A minibinder for a PadR-family transcription regulator

A tyrosine stands out from one helix of the target, a few residues beyond a glycine-proline-glycine stretch where the surface offers little but backbone and a proline ring. The protein is a Bacillota transcription regulator with a PadR N-terminal domain, and the sequence here may be just one domain of it. The binder is a 66-residue minibinder. All structures and effects on binding come from a computer model's assessment of the interface, not from measurement.

Target sequence: MPREQFQNLTEPMYYILISLIEERCGVDIMASVEEISKGRVKVGPGTLYALLGRFEKEGIIRETEVVGRKRSYIITNKGLEILKDEYNRLILLVEDGKSFLGGYNNGIGK

Starting binder: PTKKEILQSFYDIAEEIAKRNGLEVKEGEELSLFDIAGDIHRKLNEEDKKELFKIMDIYWEKLQKQ

In silico complex, binder last:
Amino acid sequence: MPREQFQNLTEPMYYILISLIEERCGVDIMASVEEISKGRVKVGPGTLYALLGRFEKEGIIRETEVVGRKRSYIITNKGLEILKDEYNRLILLVEDGKSFLGGYNNGIGK
Amino acid sequence: PTKKEILQSFYDIAEEIAKRNGLEVKEGEELSLFDIAGDIHRKLNEEDKKELFKIMDIYWEKLQKQ
Repeated sequence: MPREQFQNLTEPMYYILISLIEERCGVDIMASVEEISKGRVKVGPGTLYALLGRFEKEGIIRETEVVGRKRSYIITNKGLEILKDEYNRLILLVEDGKSFLGGYNNGIGK
Repeated sequence: PTKKEILQSFYDIAEEIAKRNGLEVKEGEELSLFDIAGDIHRKLNEEDKKELFKIMDIYWEKLQKQ
């Protein structure tokens, strides 16, 4: 059951986990997600904390340090493997589509 | 509504949720939505935690439009 829920990451989940390859607190995660995605993905604070809680429960991230109200997180080895698997899946989707869509964007398919 | 009114409405709701869980949101401090989440959410039951997170996003979106 839980394994099936994390086979494919949503776009916010993907960027959150990328942002947590380095240790970050909650406010820095929101900023990093928006920066990495170039504004395409914006995560509200409630949604962020809900996802962090799910990731922590599943062992995908862990809390590292708490300074006052500032909680920091980092991706675990399990989380990094999930992220790498998703990255590779996306590469395969792009490669599979190239022969059908490559003429659309010749710069990609050359 | 003004930004102050939006924040006060959120603060009132967050305080009610906190009190239902035996917690106190400190009066007189200007707290961001992040600070409130970081301060209390781990001490809430799951139903109230979900309610808080939903309300945080609603008020966050309202503030973005100001």

That tyrosine is the target's Tyr49, and the stretch before it is Gly44, Pro45 and Gly46. The binder's second helix sets Phe34, Ala37 and His41 against the tyrosine, while its Arg42 forms salt bridges with the target's Glu56 and Glu63. From the binder's third helix, Phe53, Met56, Asp57 and Trp60 cover the region around the glycines, with Asp57 hydrogen bonding to the target's Gly46 and Thr47. Off to one side, a binder loop meets a basic target segment made of Arg69, Lys70 and Arg71. Each mutant carries one substitution in the binder and is compared with the baseline, the best design up to that point.

Trp60Thr scores far below the baseline and is discarded. The tryptophan lies across the target's Met30, Val43, Gly44 and Pro45, and with threonine in its place the binder cannot be positioned with any confidence. There are no reliable new contacts to inspect, but the likely problem is lost coverage: a short, branched side chain cannot span a patch that takes a whole indole ring.

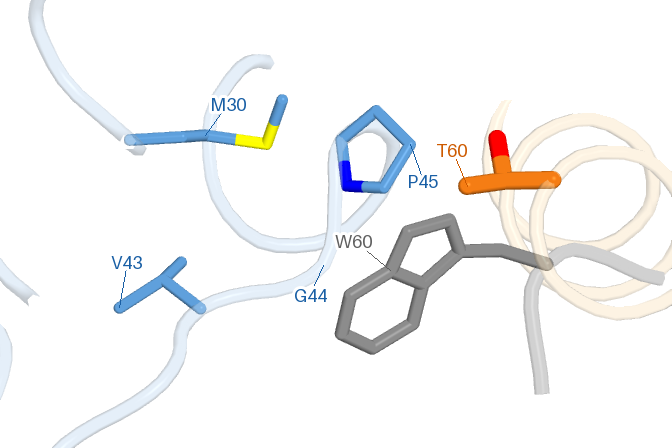
Trp60Thr beside the target's Met30, Val43, Gly44 and Pro45, with the old side chain in gray, the new one in orange and target residues in blue. These views use one predicted model apiece and draw its polar contacts as dashes; the description keeps to bonds found in a majority of the models.

With Phe53His, predicted affinity is about unchanged, and phenylalanine stays. Both rings rest on the target's Gly46, Tyr49 and Ala50. Histidine is smaller and more polar but still flat, so this spot appears to accept a ring that is not purely hydrocarbon.

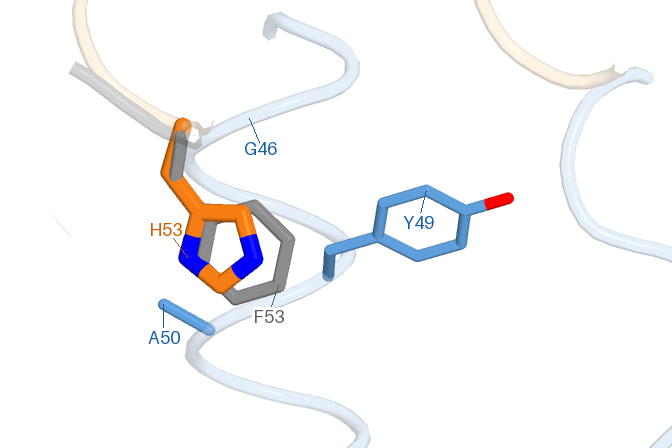
Phe53His with the target's Gly46, Tyr49 and Ala50.

Glu29Gln scores level with the baseline and is not kept. This binder loop position makes no lasting contact with the target as either the acid or the amide, so its charge seems to matter little to the interface.

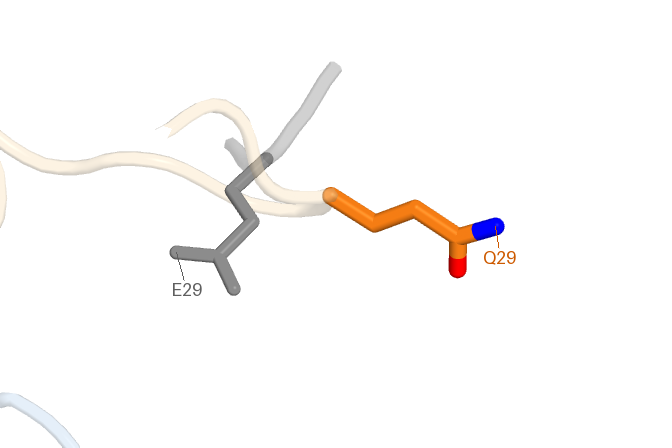
Glu29Gln, with the old binder laid onto the new pose and no target residue close enough to draw.

Phe53Tyr scores above the baseline and replaces it. The tyrosine touches the same target residues as the phenylalanine, Gly46, Tyr49 and Ala50, and no hydrogen bond appears for its hydroxyl, so the contacts do not explain the gain. A slightly longer ring with a polar tip may simply suit this shallow surface.

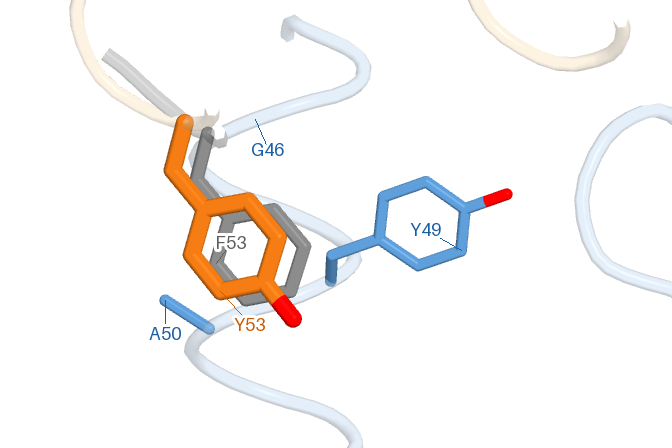
Phe53Tyr with the target's Gly46, Tyr49 and Ala50.

Predicted affinity is higher for His41Glu, which joins Tyr53 in the baseline. Histidine only leans on the target's Tyr49; glutamate keeps that contact and adds a salt bridge to the target's Arg71. The binder's Lys26 and Asp35 also pick up backbone hydrogen bonds with the target's Arg69. The acid plausibly does two jobs, laying its methylenes against the tyrosine while its carboxylate helps hold the basic segment against the binder.

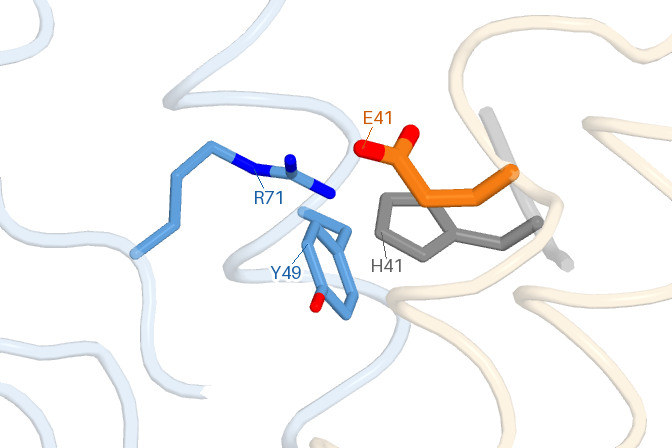
His41Glu with the target's Tyr49 and Arg71.

Ala37Trp scores below the baseline, so alanine remains. The alanine just grazes the target's Tyr49, yet the much larger tryptophan finds no consistent partner at all. Meanwhile the binder's Phe34 loses the target's Gly26 and Leu48, and the binder's Leu31 comes away from the target's Arg69. The indole probably has no useful space to fill and disturbs the seating of its neighbors.

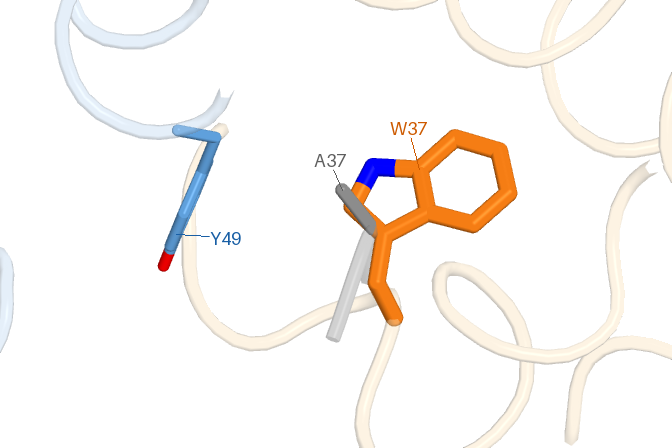
Ala37Trp with the target's Tyr49.

For Val25Asp, predicted affinity is far lower, and the substitution is dropped. The valine only brushes the target's Arg69, and although an acid might be expected to pair with that arginine, the aspartate makes no stable contact with the target. The backbone hydrogen bonds from the binder's Lys26 and Asp35 to Arg69 disappear. The second helix also rearranges its contacts: Phe34 trades the target's Met30 for Leu52, while Asp35 and Gly38 gain contacts with the target's Lys70 and Tyr49, respectively. My inference is that valine supports the shape of the binder loop, which a short charged side chain fails to do.

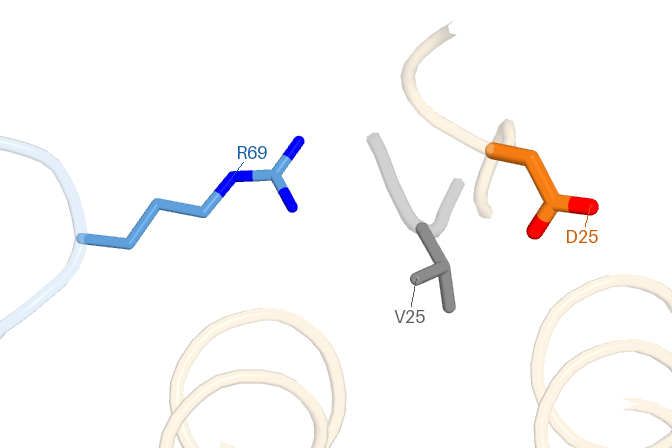
Val25Asp with the target's Arg69.

Trp60Phe scores below the baseline, and tryptophan is retained. Phenylalanine still covers the target's Met30, Gly44 and Pro45 but no longer reaches Val43. Taken with the threonine mutant, this suggests that the patch rewards a broad ring: a smaller aromatic does part of the job, and a small polar residue very little of it.

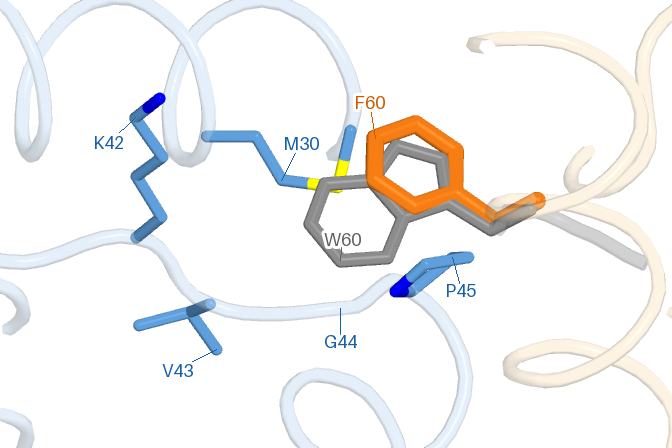
Trp60Phe with the target's Met30, Lys42, Val43, Gly44 and Pro45.

Phe34Leu raises predicted affinity and is carried forward with Tyr53 and Glu41. Leucine gives up the target's Leu48 but keeps Gly26, Val27, Met30, Pro45 and Tyr49, along with the backbone hydrogen bond to that tyrosine. Around it, the binder's Leu33 now meets the target's Pro45, its Asp35 forms a salt bridge with the target's Lys70, and its Trp60 extends to the target's Lys42. A more compact hydrophobe seems to fill this hollow well enough while letting the surrounding residues settle closer.

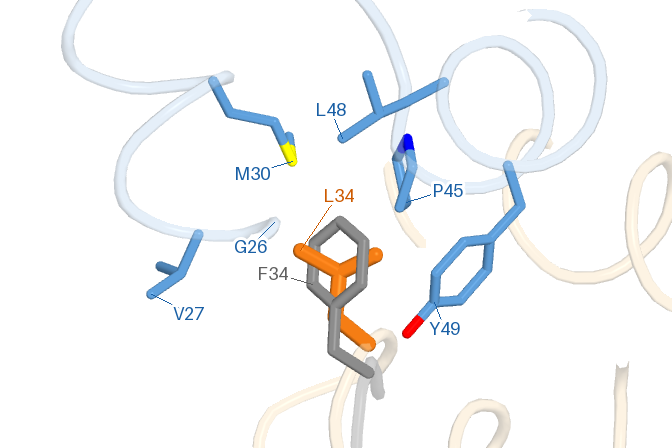
Phe34Leu with the target's Gly26, Val27, Met30, Pro45, Leu48 and Tyr49.

Tyr53Trp scores about the same as the baseline, which keeps its tyrosine. The indole sits on the same Gly46, Tyr49 and Ala50 of the target, so the extra area brings no new partner, and the salt bridge from the binder's Glu41 to the target's Arg71 is lost. Every ring tried here is accommodated, and the contacts alone do not account for the differences among them.

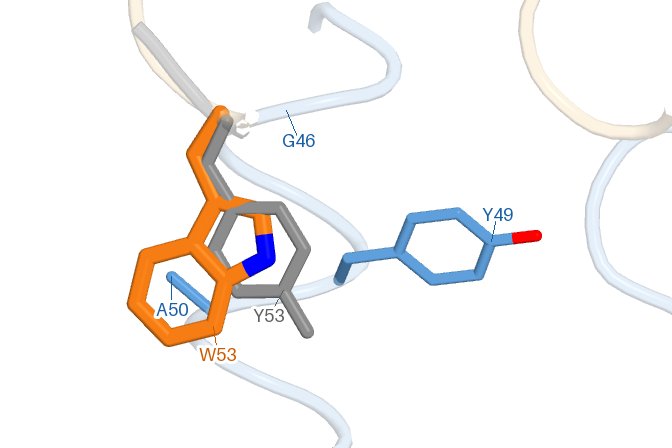
Tyr53Trp with the target's Gly46, Tyr49 and Ala50.

Predicted affinity is lower with Leu34Gln, which is set aside. Of the leucine's target partners, glutamine holds only Pro45, losing Gly26, Val27, Met30 and Tyr49. The binder's Leu33 also leaves that proline and its Asp35 no longer pairs with the target's Lys70; a hydrogen bond gained between the binder's Arg42 and the target's Tyr73 does not make up the difference. An amide is probably a poor match for a largely nonpolar hollow, where it would give up water without finding a hydrogen-bonding partner.

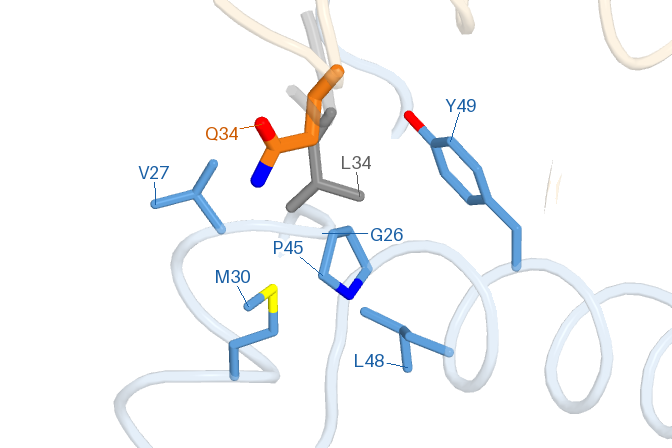
Leu34Gln with the target's Gly26, Val27, Met30, Pro45, Leu48 and Tyr49.

Leu31Pro leaves predicted affinity essentially where it is, and leucine stays. The leucine lies against the target's Arg69, whereas proline makes only a glancing contact. That side-chain contact appears to contribute little, and the binder loop seems to tolerate proline's restricted backbone here.

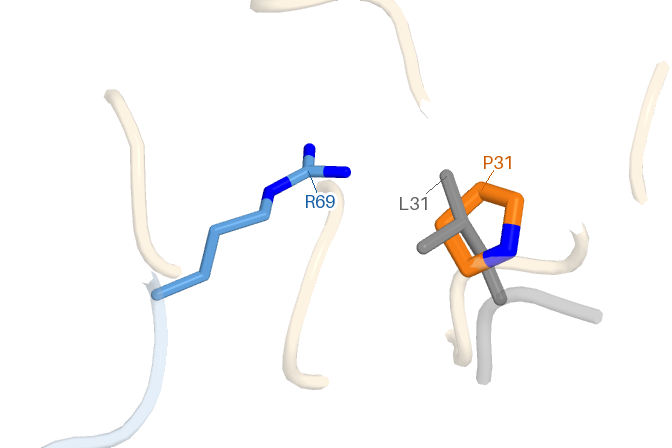
Leu31Pro with the target's Arg69.

Glu46Ile scores on a par with the baseline and is not adopted. Neither side chain, on the binder's third helix, engages the target in a sustained way. The binder's Ala37 gains contact with the target's Tyr49, but without an evident benefit. A nonpolar residue presumably has nothing to offer when there is no surface to bury it against.

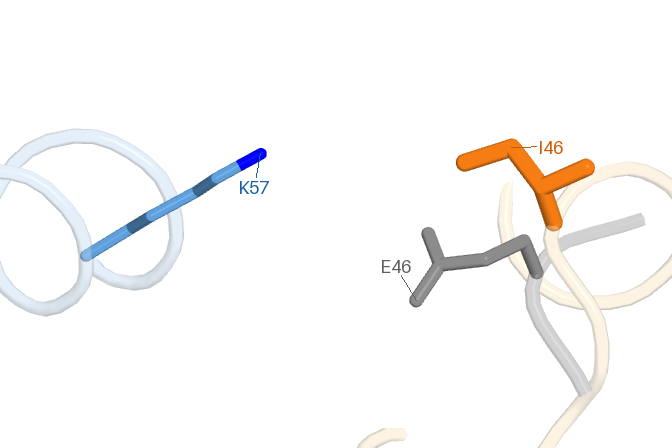
Glu46Ile with the target's Lys57.

Glu27Tyr scores below the baseline, so glutamate is kept. The glutamate position makes a backbone hydrogen bond with the target's Arg69, and the tyrosine has no regular contact with the target. The neighboring bond from the binder's Lys26 to Arg69 goes too, as does the salt bridge from the binder's Asp35 to the target's Lys70, although the binder's Ala37 gains contact with the target's Tyr49. Since the lost hydrogen bonds involve backbone, the effect may be indirect, through a change in loop shape or the removal of a negative charge beside a basic segment.

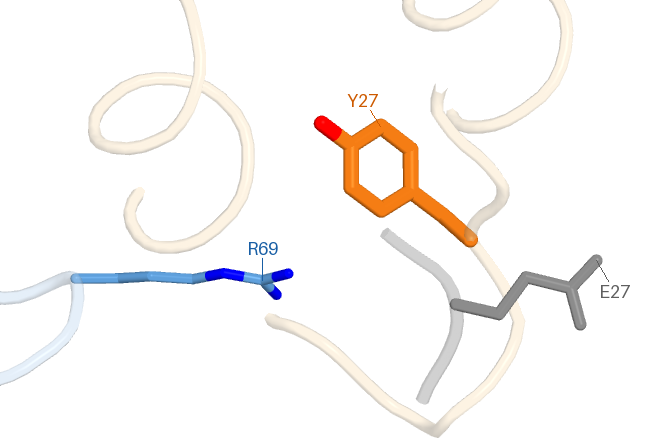
Glu27Tyr with the target's Arg69, the old binder laid onto the new pose.

Glu41Leu gives a far lower predicted affinity and is rejected. Leucine still touches the target's Tyr49 but cannot form the salt bridge to Arg71. The binder's Lys26 loses its backbone hydrogen bond with the target's Arg69 and instead brings its positive charge close to that arginine, while the binder's Leu33 and Leu34 lose the target's Pro45 and Gly26, respectively. Histidine, glutamate and leucine all reach the tyrosine, so the carboxylate is the likely advantage. The tryptophan mutant at position 53 loses the same bridge at no apparent cost, however, which suggests that the acid's value goes beyond that single ion pair.

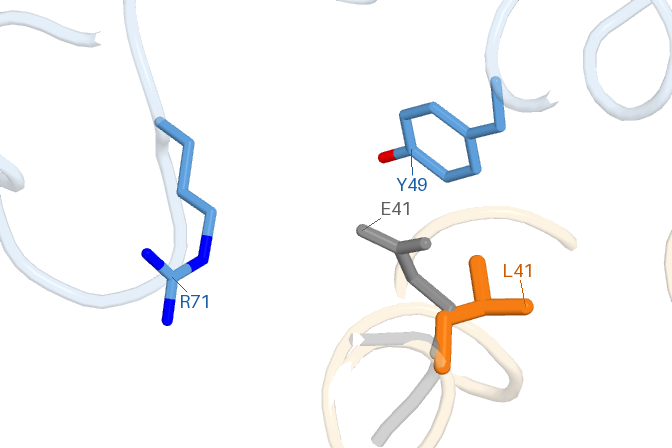
Glu41Leu with the target's Tyr49 and Arg71.

Leu34Asn scores below the baseline, and leucine is retained. Asparagine touches only the target's Val27. The binder's Lys26 and Leu31 both let go of the target's Arg69, and its Leu33 loses the target's Pro45. Asparagine has much the same size and branching as leucine, so this result, like the glutamine one, points to a need for nonpolar character.

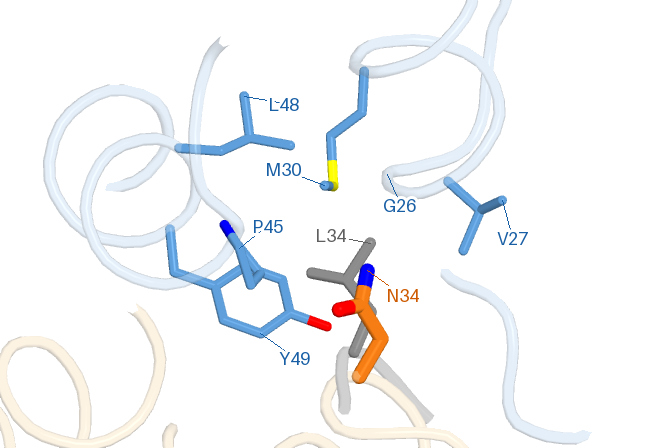
Leu34Asn with the target's Gly26, Val27, Met30, Pro45, Leu48 and Tyr49.

The best design overall combines Phe53Tyr, His41Glu and Phe34Leu. It scores far above the starting binder, and its interface is predicted with confidence.

Final binder: PTKKEILQSFYDIAEEIAKRNGLEVKEGEELSLLDIAGDIERKLNEEDKKELYKIMDIYWEKLQKQ

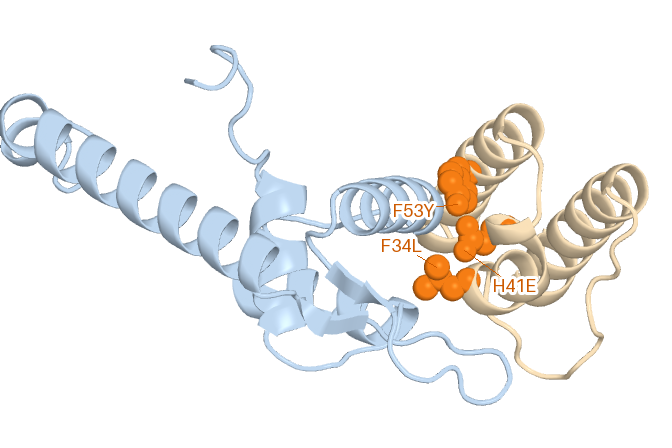
The whole final complex, with the target in pale blue, the binder in pale orange and the side chains that differ from the start as orange spheres.

Against this target, the predictions favor nonpolar and aromatic side chains around Pro45 and Tyr49, with acids facing the basic segment. Binder position 60 does best with tryptophan, spread over the target's Met30 and Lys42 through Pro45. Position 34 calls for a compact hydrophobe, with leucine ahead of phenylalanine and of both amides. Position 53 takes a range of rings over the target's Gly46, Tyr49 and Ala50, with tyrosine preferred to phenylalanine and tryptophan adding nothing further. Position 41 favors glutamate, which reaches both Tyr49 and Arg71 of the target.

The final model also has the binder's Asp35 and Asp39 paired with the target's Lys70 and Arg69, its Arg42 with the target's Glu56 and Glu63, and its Asp57 hydrogen bonded to the target's Gly46 and Thr47, though none of these is tested by substitution. The binder's Val25 and Glu27 are best left alone, apparently because they support the loop that hydrogen bonds to the target's Arg69, while positions 29, 31 and 46 tolerate the changes tried. The predictions argue against a smaller residue at binder position 60, an amide at 34, a hydrophobe in place of the acid at 41, and a bulky ring at 37.